Student: The target is a bacterial glutamate 5-kinase, possibly just one domain of it. Which site does the antibody Fv face?

Target sequence: MDCPCAARAGTLTVDAGAREAIVGGKRSLLPSGVRHVDGDFGRGDPVDLADAHGAVFARGLSAYDANELRRIAGRHTADIEAVLGYRYLDEAVHRDDLAVL

Starting Fv: VH: QVQLVQSGAEVVKPGASVKVSCKASGYTDTAYDFHWVRQAPGQGLEWIGSIFVAPGDTNYAQKFQGRATLTVDTSISTAYMELSRLRSDDTAVYYCTRYDEDTEIEFDVWGKGTTVTVSS VL: DIVMTQTPLSLSVTPGQPASISCKSSQSVYNDYSGDLLSWYLQKPGQSPQSLIYKASNRASGVPDRFSGSGSGTDFTLKISRVEAEDVGVYYCGQLIGFTATFGSGTKVEIK

In silico complex, binder last:
């Protein structure tokens, strides 16, 4: 039986440059800063942002579902439409939906 | 200091598979990708694919999709590249290298290469 | 996939003279956070490749200051201000956007 409170969480592994921009510069997470997508989640679901060592440094609401993020991870924002066939948002996690821990 | 130590030379027949290993010494960290690059005699560098150590996500060059299989055993810090359905034009030196996630420096450490010869 | 085009394919240089190698990518190699993800490598005869330049212009550890990289987006240049005998080998540019890598075809540098 799935736990309702835990079943939708995911983790995005974030590259070092993106981590610095988010923590120090309070910037959004863009697809180019996403290294790995763990879990199964939908648009608007809460996700953890972790560094390459697995240390969670922020939490936010994902703009895309897990499968969409896997396809655009590491890609420039300008490439989203070419990869997905559409562009919902420019960000993987918008800064307004992001809390640094 | 990180070193990438590769397994020894292989001679194999067409149609067979080969599995090359690459051991990272001085590391138990899961913060990097292993990458595989080959070089046929007299030719340039050809990227085969990569594996993100945790959780083992792979990416392959289109040419190798379906023939190459990358794995990692984190308990011994060792990556493996298996190439199936070998042909004579797979004869090459196979290098492992890494992408360091912390520094974002690509391919700063290379193995010495593993010579794979495909002959009948 | 991103195609990397190097020119020239071969270069014969008098010792002490400068050398310049061009690398052009079919698509931008710019990352929003990290800048241009373009690297240069040297493969000396009988050796594995070694890193020279990363992120377009940063020298790898132990690389002499006669090596410099420049460029942005799709056009990149490696310069050697004064070629020495130890610089002989094949030079490659490479990129790593979207977790896939591609290399240029290589530039063979020889001393004449």
């Amino acid at each position: 039986m799935d736990c309702p409170c835990a079943a939708r969480a995911g983790t995005l592994t974030v590259d070092a440059g993106a981590r610095e921009a988010i923590v120090g510069g309070k910037r959004s997470l863009l697809p180019s800063g996403v290294r790995h997508v763990d879990g199964d989640f939908g648009r608007g679901d809460p996700v953890d942002l972790a560094d390459a060592h697995g240390a969670v440094f922020a939490r936010g609401l994902s703009a895309y579902d897990a499968n969409e993020l896997r396809r655009i991870a590491g890609r420039h924002t300008a490439d989203i439409e070419a990869v997905l066939g559409y562009r919902y948002l420019d960000e993987a996690v918008h800064r307004d939906d992001l809390a640094v821990l | 200091q990180v070193q990438l130590v590769q397994s020894g030379a292989e001679v194999v027949k067409p149609g067979a598979s080969v599995k090359v290993s690459c051991k990272a010494s001085g590391y138990t960290d899961t913060a990097y990708d292993f990458h595989w690059v080959r070089q046929a005699p007299g030719q340039g560098l050809e990227w085969i694919g990569s594996i993100f150590v945790a959780p083992g996500d792979t990416n392959y060059a289109q040419k190798f999709q379906g023939r190459a299989t990358l794995t990692v055993d984190t308990s011994i810090s060792t990556a493996y590249m298996e190439l199936s359905r070998l042909r004579s034009d797979d004869t090459a030196v196979y290098y492992c290298t890494r992408y360091d996630e912390d520094t974002e420096i690509e391919f700063d450490v290379w193995g010495k290469g593993t010579t794979v010869t495909v002959s009948s | 996939d991103i195609v990397m085009t190097q020119t020239p394919l071969s270069l014969s240089v008098t010792p002490g003279q400068p050398a310049s190698i061009s690398c052009k990518s079919s698509q931008s190699v710019y990352n929003d956070y990290s800048g241009d993800l373009l690297s240069w490598y040297l493969q000396k005869p009988g050796q594995s490749p070694q890193s020279l330049i990363y992120k377009a212009s940063n020298r790898a550890s132990g690389v002499p200051d006669r090596f410099s990289g420049s460029g942005s987006g799709t056009d990149f240049t490696l310069k050697i201000s004064r070629v020495e005998a130890e610089d002989v080998g094949v030079y490659y540019c490479g990129q790593l956007i979207g977790f896939t890598a591609t290399f240029g075809s290589g530039t063979k540098v020889e001393i004449k």

Tutor: The site includes a pocket lined by target G17, A18, A21 and L30, a strand carrying R35 and H36, and loops bearing H53 and H76. Numbering is sequential along each chain. All structures and outcomes here are computed predictions, untested by experiment.

Student: The starting design is our reference until something beats it. What do light-chain Y33→S and F99→W do together?

Tutor: They are predicted to be very harmful. Light-chain Y33 filled the pocket and hydrogen-bonded to the backbone of target S28 and L30, while light-chain F99 lay against target R35, A73 and G74. The variant cannot be placed reliably, and this trial cannot divide the blame.

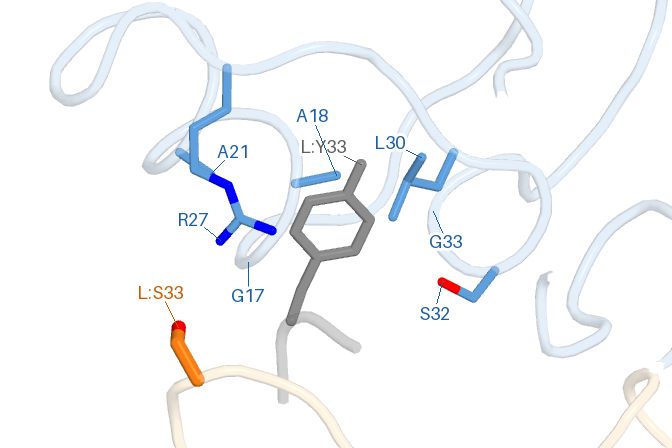
Light-chain Y33→S overlaid on the reference pose near target A18, A21 and L30, with the old side chain gray, the new one orange and target residues blue. These views use one predicted model apiece and draw its polar contacts as dashes; the discussion ignores those that don't recur across predictions.

Student: What about light-chain D32→N?

Tutor: It is predicted to diminish binding. The aspartate touched target L30 and hydrogen-bonded to S32 and H76; with asparagine, the pose becomes uncertain. Since the two are similar in size, the carboxylate probably matters.

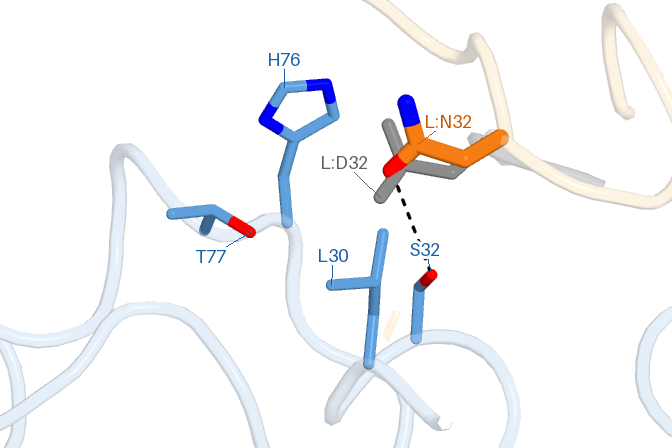
Light-chain D32→N beside target L30, S32 and H76.

Student: And heavy-chain D29→G?

Tutor: This is predicted to be harmless but no better, so the reference stays. The aspartate only grazed target H53, and glycine makes no lasting contact, so there was apparently little to lose.

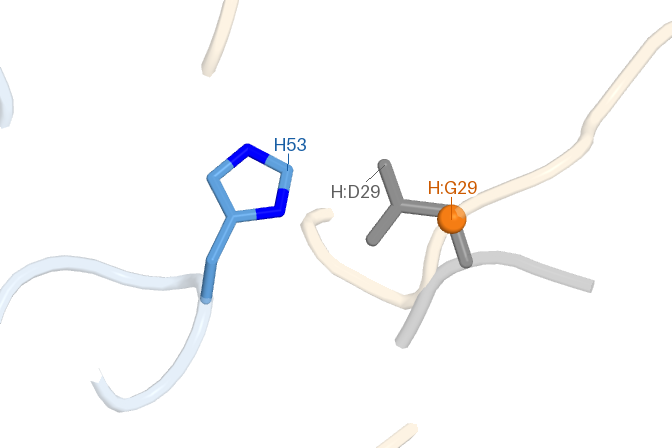
Heavy-chain D29→G beside target H53.

Student: How do heavy-chain A31→V and E101→W fare?

Tutor: The pair is inferior by the score. Both original residues rested on target A52, and the glutamate formed a salt bridge with target R35. No dependable pose emerges, perhaps because of the added bulk, the lost charge, or both.

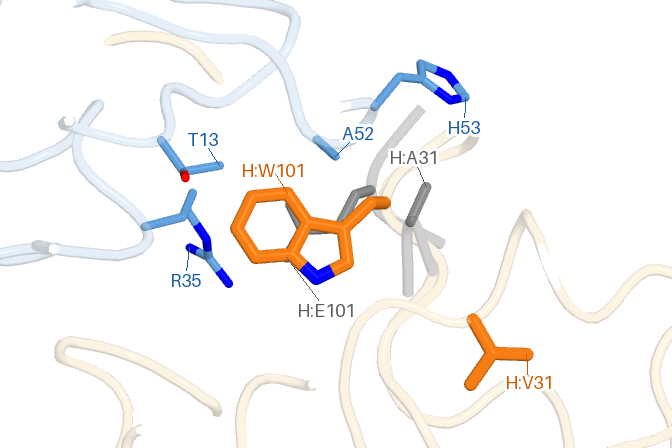
Heavy-chain A31→V and E101→W near target R35, A52 and H53.

Student: What happens with heavy-chain P55→L plus light-chain G98→N?

Tutor: This design is predicted to bind much more tightly and becomes the reference. Leucine keeps proline's contact with target H36, while asparagine settles against target G74, which glycine hardly reached. Elsewhere, heavy-chain D29 gains packing against target H53, and light-chain N31 loses its hydrogen bond to the target S32 backbone. These modest shifts do not fully explain the gain, and neither mutation can be credited alone.

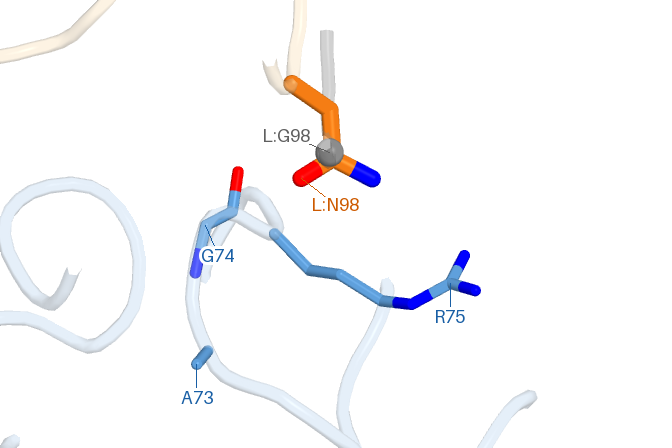
Light-chain G98→N beside target A73, G74 and R75.

Student: With both carried forward, what does light-chain N31→V do?

Tutor: It is predicted to be neutral and is not kept. Asparagine now only brushes target S32, and valine finds no steady partner, suggesting that this position contributes little.

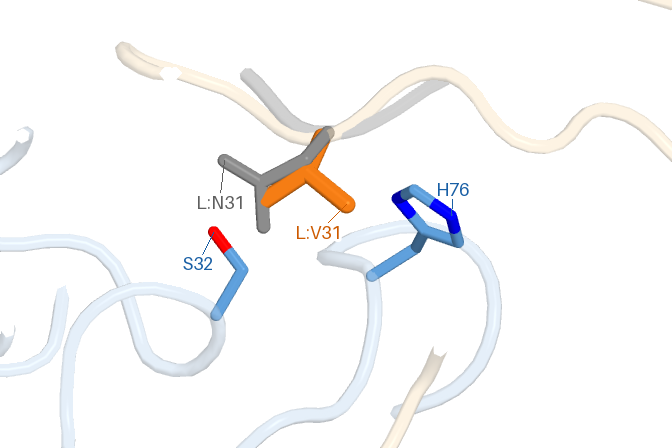
Light-chain N31→V near target S32 and H76.

Student: And heavy-chain F52→Y with light-chain Y33→F?

Tutor: Weaker binding is predicted. The new heavy-chain tyrosine still lies against target R35. The light-chain phenylalanine still occupies the pocket, but it has no hydroxyl, and the hydrogen bonds to target S28 and L30 disappear. That is a plausible cause, though two residues change here.

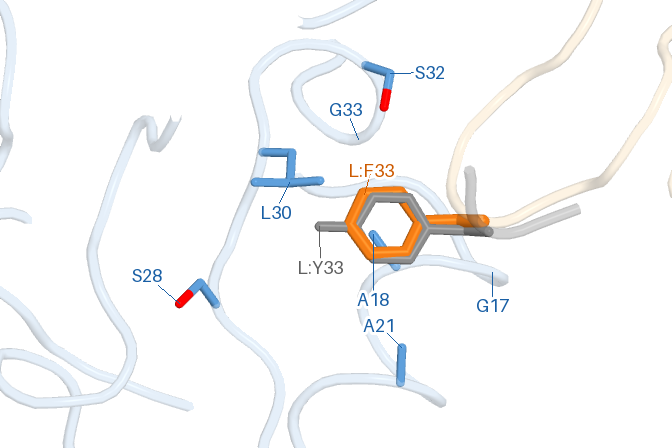
Light-chain Y33→F among target A18, A21, S28 and L30.

Student: What about light-chain Y33→F alone?

Tutor: It is far inferior by the score, and no reliable pose remains. Only the hydroxyl is removed, so its bonds to the target backbone probably anchor the ring. The contacts do not explain why the previous pair suffers less.

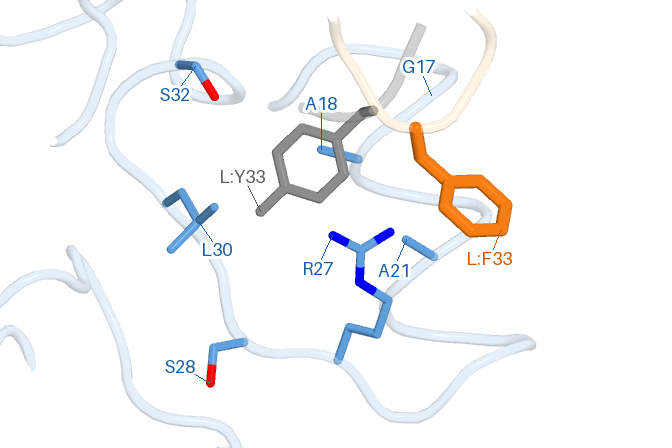
Light-chain Y33→F overlaid on the reference pose near target S28 and L30.

Student: And light-chain Y33→S alone?

Tutor: This is predicted to diminish binding sharply, again leaving the placement uncertain. Serine has a hydroxyl but is presumably too short to fill the pocket or reach target S28 and L30. The pocket seems to need both ring and hydroxyl.

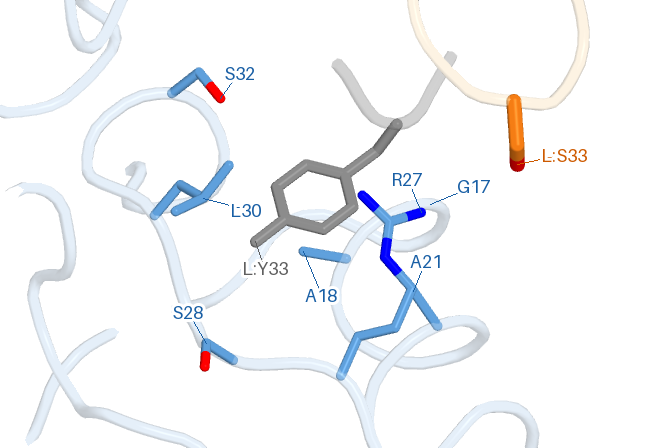
Light-chain Y33→S overlaid on the reference pose near target A21, S28 and L30.

Student: How does heavy-chain F52→L with light-chain N31→W compare?

Tutor: The combination is predicted to be harmful. Tryptophan adds packing against target D15 and G17 and a hydrogen bond to the S32 backbone, while leucine still meets target R35. Losing the heavy-chain ring may outweigh those additions, but the trial does not isolate that.

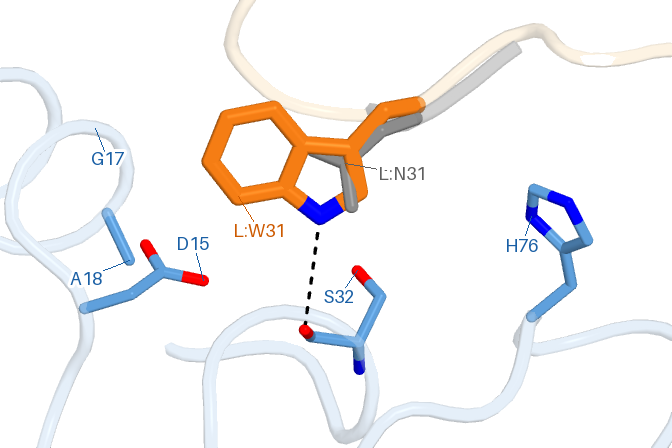
Light-chain N31→W near target D15, G17 and S32.

Student: What does light-chain N31→Q give?

Tutor: It is about level by the score, so the reference stands. Glutamine merely skims target S32 and G74, which again suggests a tolerant position.

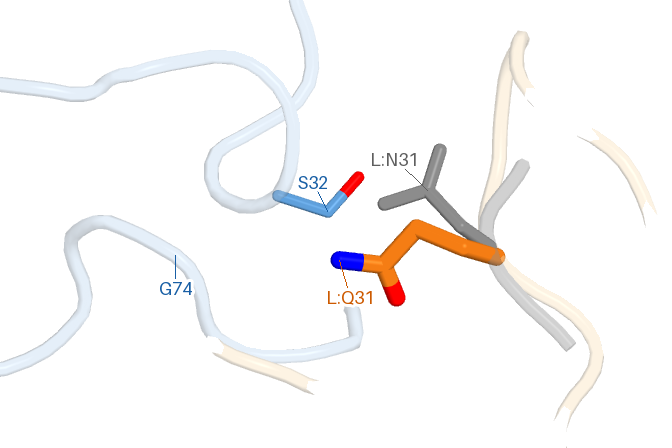
Light-chain N31→Q near target S32 and G74.

Student: And heavy-chain D57→E?

Tutor: The variant is predicted to bind more weakly. Glutamate retains both the packing and the hydrogen bond with target H36, so the local contacts offer no explanation. Some light-chain contacts shift, hinting that the extra length nudges the whole fit.

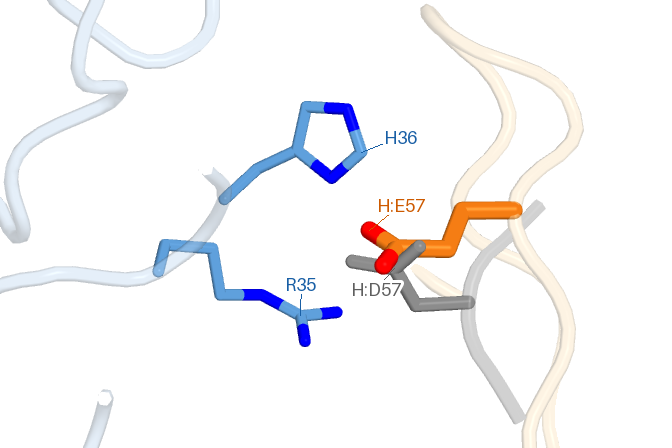
Heavy-chain D57→E beside target R35 and H36.

Student: What about heavy-chain D33→Y with light-chain S34→D?

Tutor: Together they are predicted to be very harmful. Heavy-chain D33 formed a salt bridge with target R35, light-chain S34 scarcely reached target G17, and the variant has no trustworthy pose. Tyrosine cannot make that bridge, and the new aspartate might repel target D15; either could contribute.

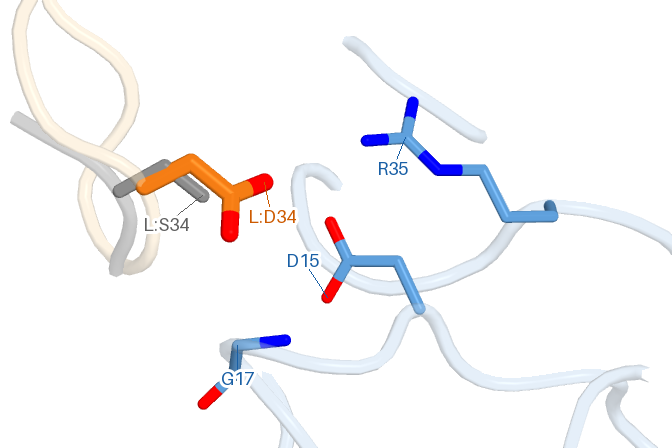
Light-chain S34→D with target D15, G17 and R35.

Student: How does heavy-chain D102→N do?

Tutor: Predicted binding hardly changes, and the mutation is not kept. The hydrogen bond and packing with target H53 vanish, and asparagine just grazes target A16. Heavy-chain E101 gains a hydrogen bond to the target A16 backbone, which may compensate.

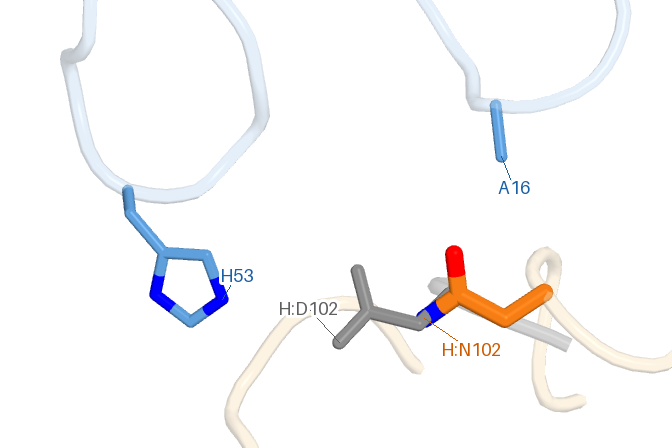
Heavy-chain D102→N with target A16 and H53.

Student: And heavy-chain L55→A?

Tutor: It is predicted to boost binding, giving a new reference. Alanine still touches target H36. Light-chain D32 regains its hydrogen bond to target H76, and light-chain Y33 and F99 regain packing against target S32 and A73 respectively, though light-chain N98 leaves target G74. The smaller side chain may let the Fv seat better than leucine does.

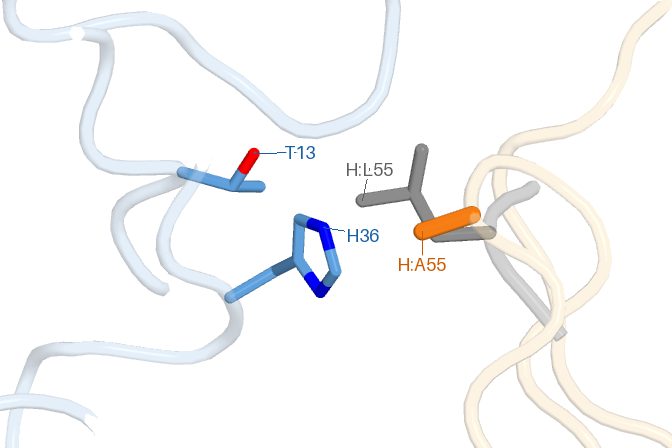
Heavy-chain L55→A near target T13 and H36.

Student: On that reference, what does heavy-chain F52→L do alone?

Tutor: Much weaker binding is predicted. Phenylalanine lay against target T13 and R35, whereas leucine hardly reaches R35, and heavy-chain D57 loses its salt bridge to that arginine. The flat ring probably helps hold the arginine among its acidic partners.

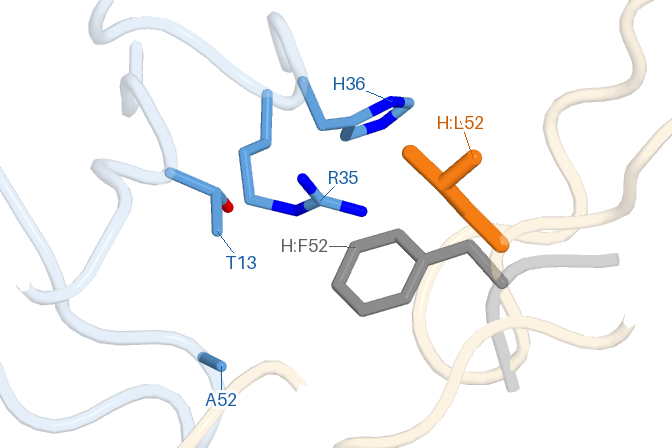
Heavy-chain F52→L near target T13, R35 and H36.

Student: Where does that leave the design?

Tutor: The best design carries heavy-chain P55→A and light-chain G98→N, whose asparagine now rests against target R75. It is far superior to the start by the score, with a confidently predicted interface.

Final Fv: VH: QVQLVQSGAEVVKPGASVKVSCKASGYTDTAYDFHWVRQAPGQGLEWIGSIFVAAGDTNYAQKFQGRATLTVDTSISTAYMELSRLRSDDTAVYYCTRYDEDTEIEFDVWGKGTTVTVSS VL: DIVMTQTPLSLSVTPGQPASISCKSSQSVYNDYSGDLLSWYLQKPGQSPQSLIYKASNRASGVPDRFSGSGSGTDFTLKISRVEAEDVGVYYCGQLINFTATFGSGTKVEIK

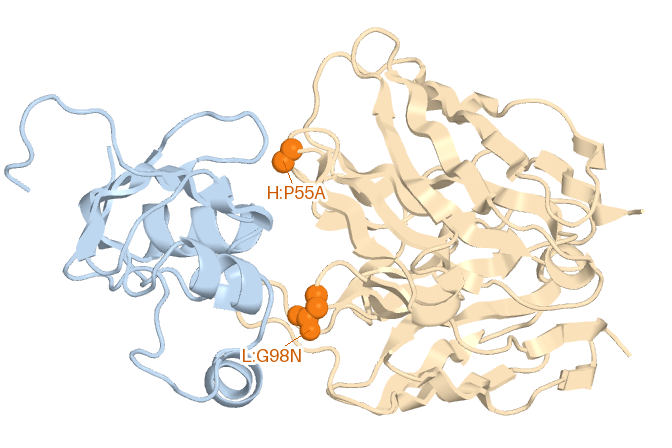
The final complex, with the target pale blue, the binder pale orange, and heavy-chain A55 and light-chain N98 as orange spheres.

Student: So what does this target want from a binder?

Tutor: The predictions favor two anchors. One is light-chain Y33, with its ring in the pocket and its hydroxyl on the target backbone, supported by light-chain D32 at target S32 and H76. The other surrounds target R35 and H36 with an aromatic ring at heavy-chain 52 and a short acid at heavy-chain 57. Heavy-chain D33 and E101 also pair with that arginine, though they are only replaced in double mutations.

Alanine is favored over leucine at heavy-chain 55, and light-chain N98 is retained without being isolated. Heavy-chain 29 and 102 and light-chain 31 tolerate the single mutations tried. The predictions argue against stripping the pocket tyrosine of its ring or hydroxyl, putting leucine at heavy-chain 52, or altering the anchoring acids, even conservatively.